# Nanobody interactions with an acidic, partly hydrophobic site on FliW

This site on the Bacillota flagellar assembly factor FliW posed a mixed chemical problem. Aspartates and glutamates, which are costly to strip of water, lay beside hydrophobic side chains that favor burial, and a nanobody had to accommodate both.

Target sequence: MIVETRRFGSLEIEEKDIIFIVGGMLGFEDKNKYILLDHDQETPFKWLQSIQDPELAFVVMEPFIFYPDYEFDLPEEDVRVLGLAKPEQARVFTVLVVPEDVKKITANLKAPIVINLSNKKGKQVILTDDRYPVKYPLFQAEQGQGGL

Starting nanobody sequence: QVQLQESGGGLVQPGGSLRLSCAASGFTFSLYDMSWVRQAPGEGREWVSYISYDGKRIYYADSVKGRFTIARDNVKNTLYLLMDSLKSDDTAVYYCARNGFYMGRNPKPNNIDVWGQGTQVTVSS

Modelled complex:
Amino acid sequence: MIVETRRFGSLEIEEKDIIFIVGGMLGFEDKNKYILLDHDQETPFKWLQSIQDPELAFVVMEPFIFYPDYEFDLPEEDVRVLGLAKPEQARVFTVLVVPEDVKKITANLKAPIVINLSNKKGKQVILTDDRYPVKYPLFQAEQGQGGL
Amino acid sequence: QVQLQESGGGLVQPGGSLRLSCAASGFTFSLYDMSWVRQAPGEGREWVSYISYDGKRIYYADSVKGRFTIARDNVKNTLYLLMDSLKSDDTAVYYCARNGFYMGRNPKPNNIDVWGQGTQVTVSS
């Protein structure tokens, strides 16, 4: 099928690659169908692009790359909604906010996106753990990770 | 409703053996790692053993290693603890426990989100 996007123009995608985000993304609950696109080959960034709104996309990244100890328990309700049969089916992404000054890029660790790769169902889950802020700085002075 | 019901506790002589069982209901048992935790009189809870959802990873507390065996039957939705060479120090209430559905790289065997009612094990001299 053909999907229009502002950033990538017309894309040919397969229906099996469409991710259904149960309940939509926070602030955009009326859009629930997305595709994951590589940002480029050299970075861990991906675009979560709406197929329902060409202007709507989120920059996402697996949190374990910049926060190796990132962890949470998935509530049983969410396990059922996502149709998980094995823990290995699940992948975790966090939404990035990318300002003009890339040193100020942040990740939303409080509301990760969990995606079941087998059935392409996803959900943005709100964590109750006080360790995880909505705006976690990716580039702190002591880290020195300029190559992202 | 998630339920964990232990059975098989009782009074046993030192050096004896006992098998605990835990019947699980109200959730998909084969998705969750499981643990046994014990509490001796007047003490805090002590993690005893852990088994992953697929049975492939098993850990024991040093105090029970070599004497206790954890097992699970995902067809019968049952967790087991086989206790051999029992000592008076093993006297405790034993809890069947469900570990949380963990998302992360470093699973923690003592991360518990559901507790059973407990079964008493008494090792008398």

All structures and binding effects described here were computed, and none was measured. Residues are numbered sequentially along each chain, not by an antibody scheme.

In the starting model, the binder's CDR3 ran along target residues Asp69 to Glu76, while CDR1 and CDR2 met the stretch from Leu84 to Glu88. Each mutant was built on, and compared with, the best design so far.

## CDR3 and the acidic stretch

Gly104Tyr in CDR3 decreased predicted affinity. The glycine had only grazed target Phe64, Tyr70 and Glu71, and the mutant could not be placed reliably. The loop may have needed glycine's small size or backbone freedom.

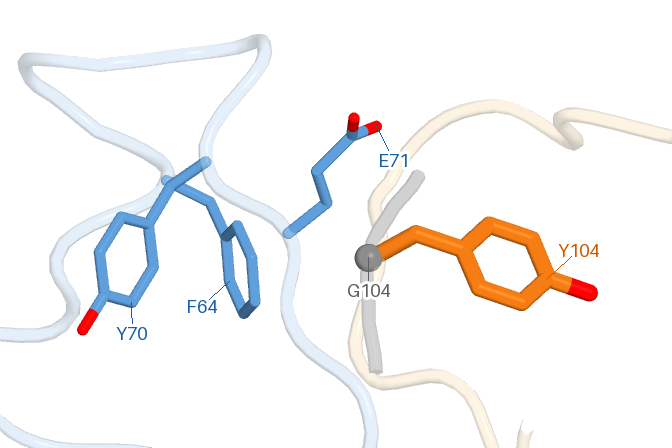
Gly104Tyr, with the old residue in gray, the new one in orange, and target Phe64, Tyr70 and Glu71 in blue. Dashes in these pictures mark polar contacts in a single prediction; the discussion ignores those that don't recur across predictions.

Combining Phe101Leu with Met103Gln was predicted to be deleterious. Binder Phe101 had rested against target Leu74, Val79, Leu84 and Pro87, and Met103 against Phe72 and Ala90. Their backbones had hydrogen-bonded to those of Leu74 and Phe72, respectively. The mutant's binding mode was uncertain, and this comparison could not separate the two swaps.

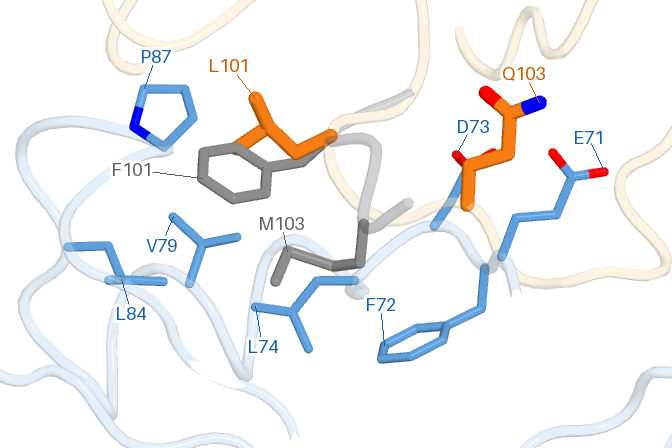
Phe101Leu and Met103Gln, overlaid on the earlier pose, near target Phe72, Leu74, Val79, Leu84 and Pro87.

Asn106His was expected to hurt binding. The asparagine had hydrogen-bonded to target Asp69, a bond the bulkier ring might not reproduce, although the new model was too uncertain to tell.

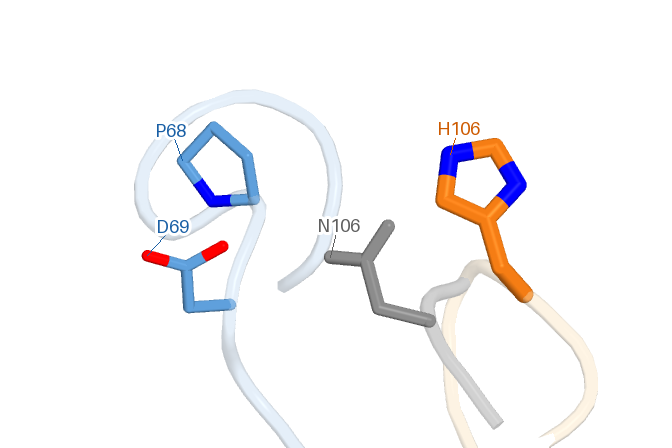
Asn106His beside target Pro68 and Asp69.

With Tyr102Leu, the modelled interface deteriorated. The tyrosine had both lain against target Glu71 and hydrogen-bonded to it. No dependable pose emerged, but a leucine side chain cannot donate a hydrogen bond and probably suited this acidic neighbor less well.

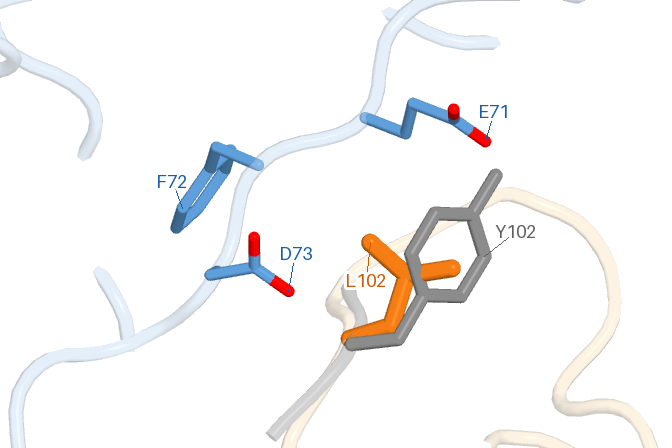
Tyr102Leu beside target Glu71, Phe72 and Asp73.

Gly104Met together with Arg105Ala was expected to reduce affinity. The pair added bulk at the glycine and removed the arginine side chain that had leaned on target Phe64. Either could have been responsible, and the mutant's placement remained unresolved.

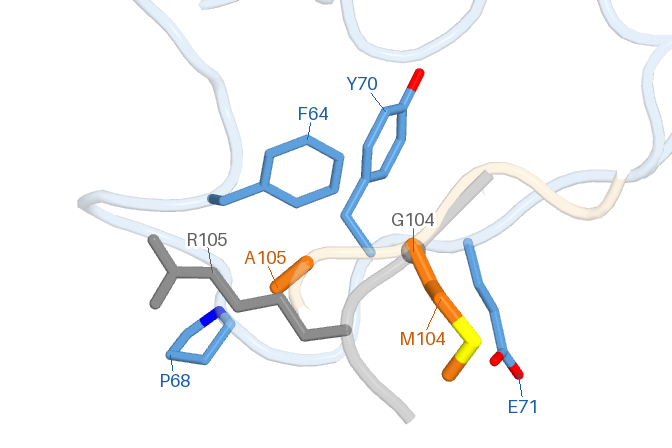
Gly104Met and Arg105Ala near target Phe64, Pro68, Tyr70 and Glu71.

Arg98His, at the base of CDR3, lowered predicted affinity. The arginine had formed a salt bridge with target Glu76. Histidine, shorter and mostly uncharged, was presumably a poor substitute, and it yielded no convincing complex.

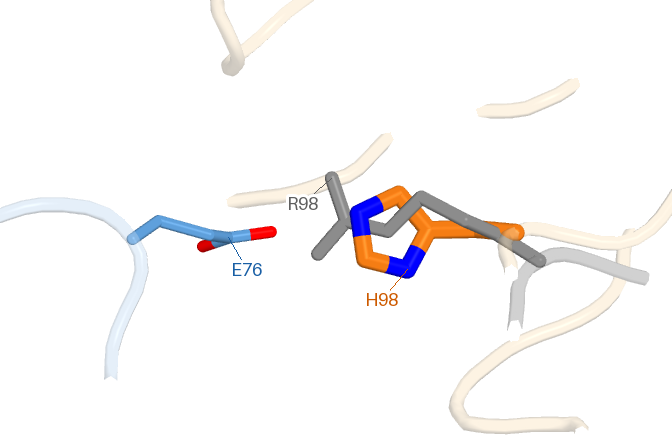
Arg98His beside target Glu76.

The Met103Glu and Asn106Glu mutant was predicted to be deleterious. It introduced carboxylates where the binder had met target Phe72 and Ala90 and bonded to Asp69. Charge burial and repulsion were both plausible costs, but no trustworthy pose was available to distinguish them.

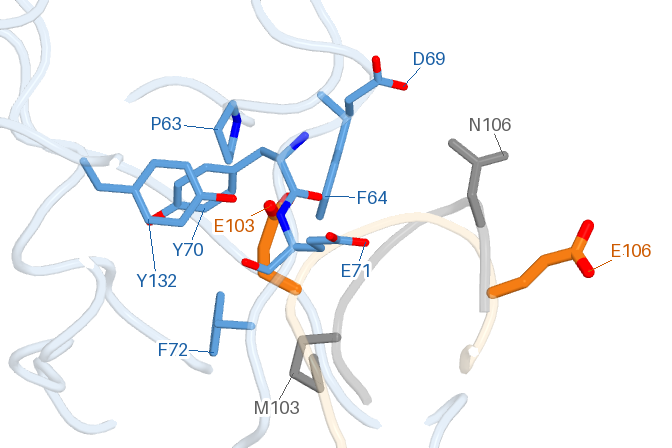
Met103Glu and Asn106Glu, overlaid on the earlier pose, near target Phe64, Asp69, Tyr70, Glu71 and Phe72.

For Gly104Arg, predicted affinity fell. The glycine's light contact with target Phe64, Tyr70 and Glu71 gave way to an ill-defined complex. A positive charge near Glu71 thus brought no benefit, which again suggested a limit on space or loop shape.

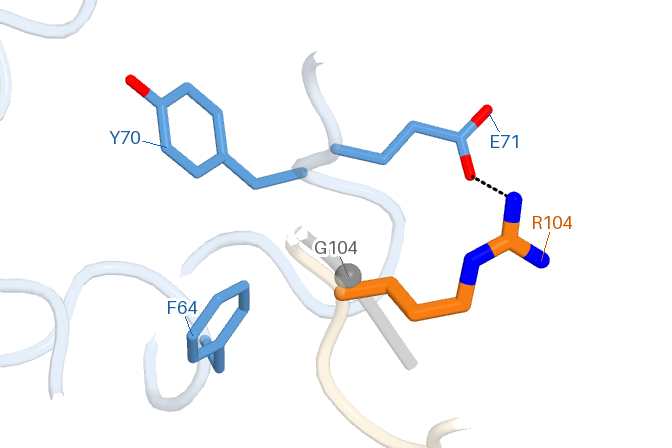
Gly104Arg near target Phe64, Tyr70 and Glu71.

Lys108Arg was predicted to be roughly neutral. Both residues formed a salt bridge with target Glu71, so either cation appeared adequate. The lysine was retained, and the starting nanobody remained the best design so far.

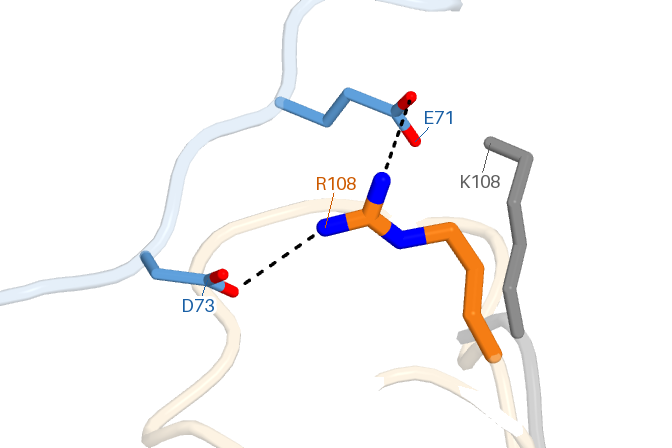
Lys108Arg beside target Glu71 and Asp73.

## The hydrophobic patch and its rim

Phe101Leu on its own increased predicted affinity and was carried forward. Leucine preserved the backbone bond to target Leu74 and the packing against Leu74 and Pro87, but gave up Val79 and Leu84. Elsewhere, binder Leu31 gained contact with target Pro87, binder Tyr53 settled against Glu88, and binder Tyr32 hydrogen-bonded to Glu76. The smaller hydrophobe may have let CDR1 and CDR2 approach more closely. This result also implicated Met103Gln in the earlier double mutant's decline.

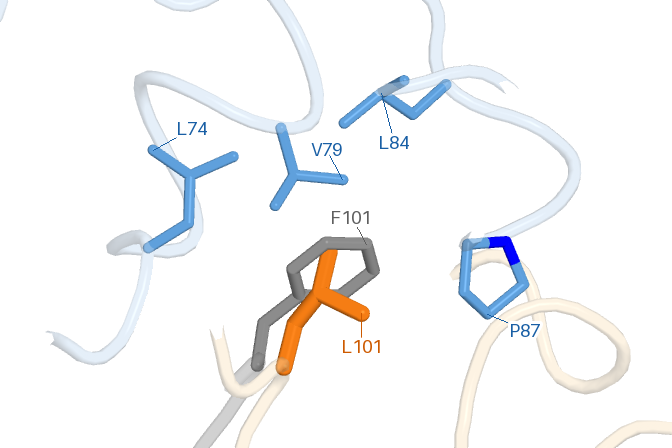
Phe101Leu among target Leu74, Val79, Leu84 and Pro87.

Leu31Ile in CDR1 was expected to enhance affinity, and it joined Leu101 in the best design so far. Leucine had touched target Leu84 through Pro87, whereas isoleucine met only Ala85. Binder Tyr53 also stopped packing against target Glu88. These contacts did not explain the gain.

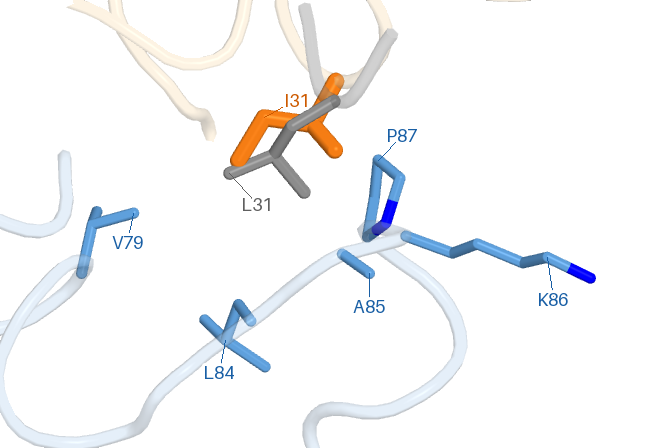
Leu31Ile near target Val79, Leu84, Ala85, Lys86 and Pro87.

## The base and center of CDR3

Arg98Ala caused a large decrease in predicted affinity. Alanine could not maintain the salt bridge to target Glu76, and the binder no longer had a well-defined position. Like the histidine result, this suggested that the ion pair was an anchor.

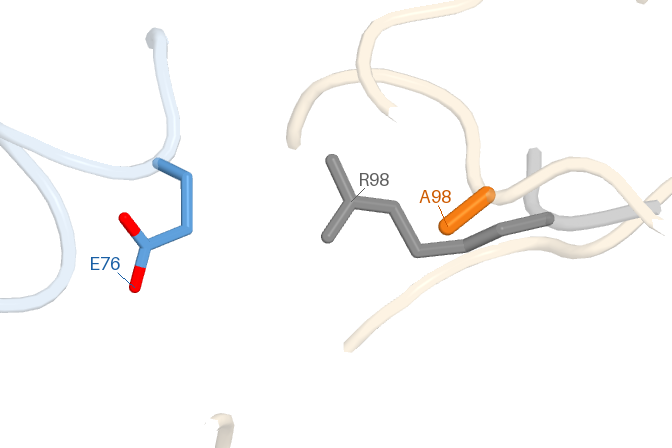
Arg98Ala beside target Glu76.

Met103Arg was expected to hurt binding. Arginine kept the backbone bond to target Phe72 and the packing against Phe72 and Val92, and traded packing against Ala90 for hydrogen bonds to the Pro87 and Ala90 backbones. Binder Asn106 lost its bond to target Asp69. The new bonds may not have repaid the cost of placing a charge in nonpolar surroundings.

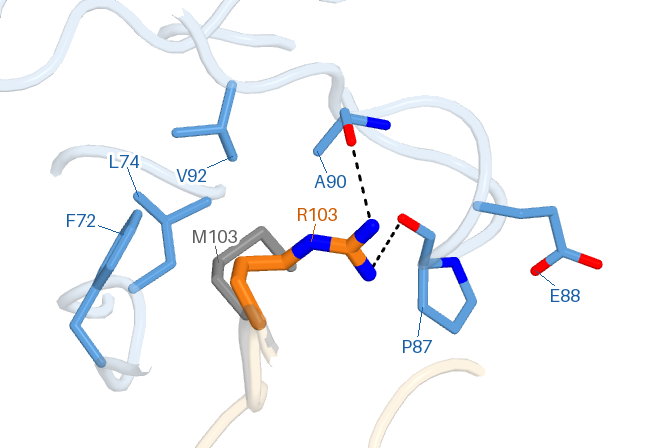
Met103Arg among target Phe72, Leu74, Pro87, Ala90 and Val92.

When Arg98Tyr was paired with Gly104Leu, the modelled interface deteriorated. The binder adopted a different pose, in which Tyr98 only brushed target Phe64 and the bridge from position 98 to Glu76 was gone. Binder Leu104 lay against target Phe72, Leu74 and Val114, but this new packing apparently did not compensate. Neither swap could be blamed alone.

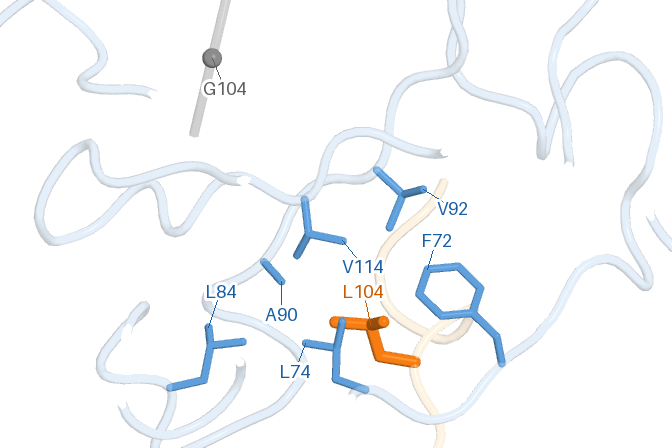
Gly104Leu, with the old binder overlaid on the new pose, near target Phe72, Leu74 and Val114.

Leu101Gln was predicted to be strongly deleterious. In the best design so far, the leucine had contacted target Val79 and shared a backbone bond with Leu74, whereas the mutant had no credible pose. Glutamine is similar in size, so its polarity was the likely problem.

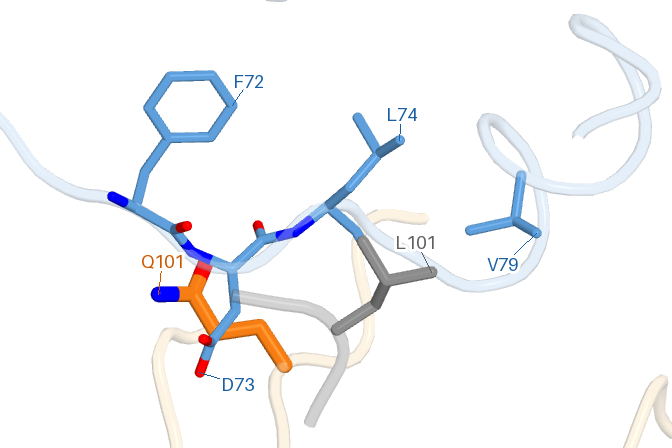
Leu101Gln, overlaid on the earlier pose, near target Phe72, Asp73, Leu74 and Val79.

## CDR1 and CDR2 alongside CDR3

Tyr53Trp in CDR2, combined with Met103Glu, was expected to reduce affinity sharply. The tyrosine had rested on target Pro87 and hydrogen-bonded to Glu88, while the methionine had nestled against Phe72, Ala90 and Val92. The new contacts could not be established, although a carboxylate would plausibly be disfavored among those hydrophobes.

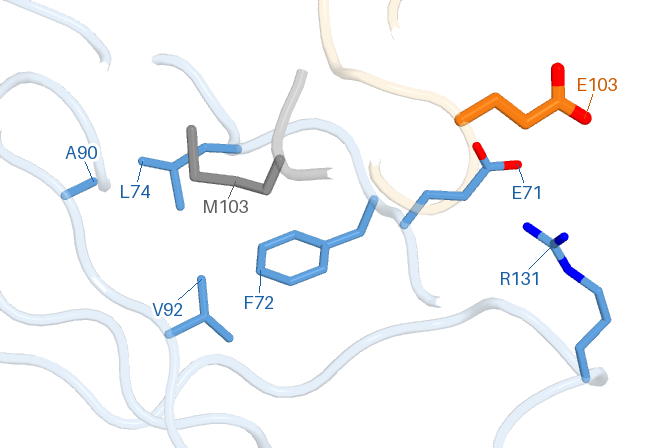
Met103Glu, overlaid on the earlier pose, near target Glu71, Phe72, Leu74, Ala90 and Val92.

Tyr53Trp, combined with Gly100Glu in CDR3, was predicted to be beneficial, and both swaps were kept. Tryptophan lost the hydrogen bond to target Glu88 but spread its larger ring over Pro87 and Glu88. Binder Glu100 pressed against target Asp73, which glycine had scarcely reached, despite their like charges. Binder Asp113 also came near the similarly charged target Glu76, and binder Met103 lost contact with Val92.

Added packing may have outweighed the repulsion, but neither swap was tested alone. Tryptophan's acceptability here pointed to Met103Glu as the likelier liability in the preceding mutant.

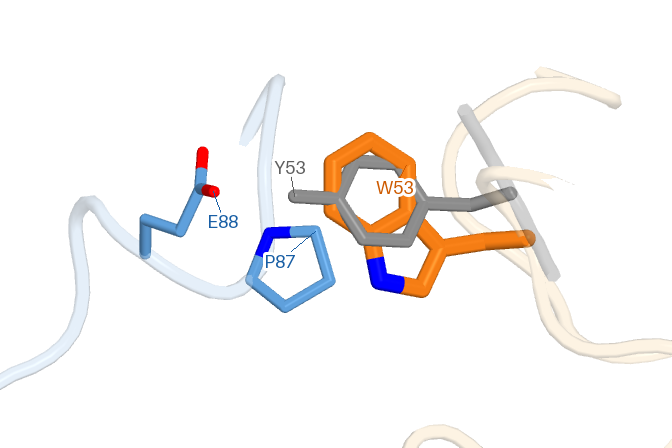
Tyr53Trp beside target Pro87 and Glu88.

With Tyr32Asp in CDR1 and Leu101Asn in CDR3, the modelled interface deteriorated severely. Binder Tyr32 had only skimmed target Glu76 and Val79, while Leu101 had contacted Leu74 and Val79 and bonded to the Leu74 backbone. The binder shifted to another pose, with Asn101 against target Arg91 and Asp32 just reaching it. This was consistent with a need for a hydrophobe at position 101, although Asp32 may have contributed.

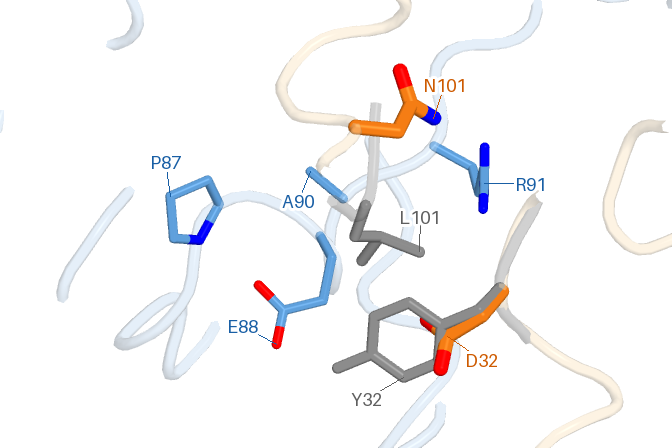
Tyr32Asp and Leu101Asn, with the old binder overlaid on the new pose, near target Pro87, Glu88, Ala90 and Arg91.

## The interface as a whole

The best design overall carried Leu31Ile, Tyr53Trp, Gly100Glu and Phe101Leu. It was predicted to bind far better than the starting nanobody, with moderate confidence in the modelled interface.

Final sequence: QVQLQESGGGLVQPGGSLRLSCAASGFTFSIYDMSWVRQAPGEGREWVSYISWDGKRIYYADSVKGRFTIARDNVKNTLYLLMDSLKSDDTAVYYCARNELYMGRNPKPNNIDVWGQGTQVTVSS

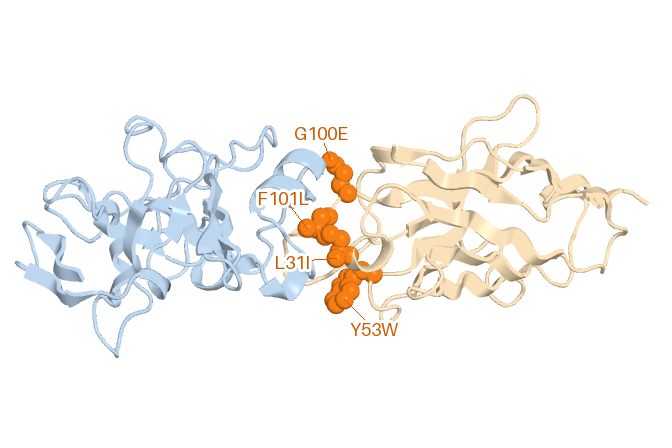
The final complex, with FliW in pale blue, the nanobody in pale orange and the side chains that differ from the start as orange spheres.

The predictions favored a CDR3 that paired its backbone with target Phe72 and Leu74 and presented nonpolar side chains there: leucine over phenylalanine at binder position 101, and methionine at 103. Around this core, they favored Arg98 opposite target Glu76, with Tyr102 and either lysine or arginine at 108 opposite target Glu71. At the rim, they preferred isoleucine at 31, and Trp53 over target Pro87 and Glu88 when accompanied by binder Glu100. They argued against polar or charged residues at 101 and 103, against replacing Arg98, against histidine at 106, and against bulky substitutes for Gly104.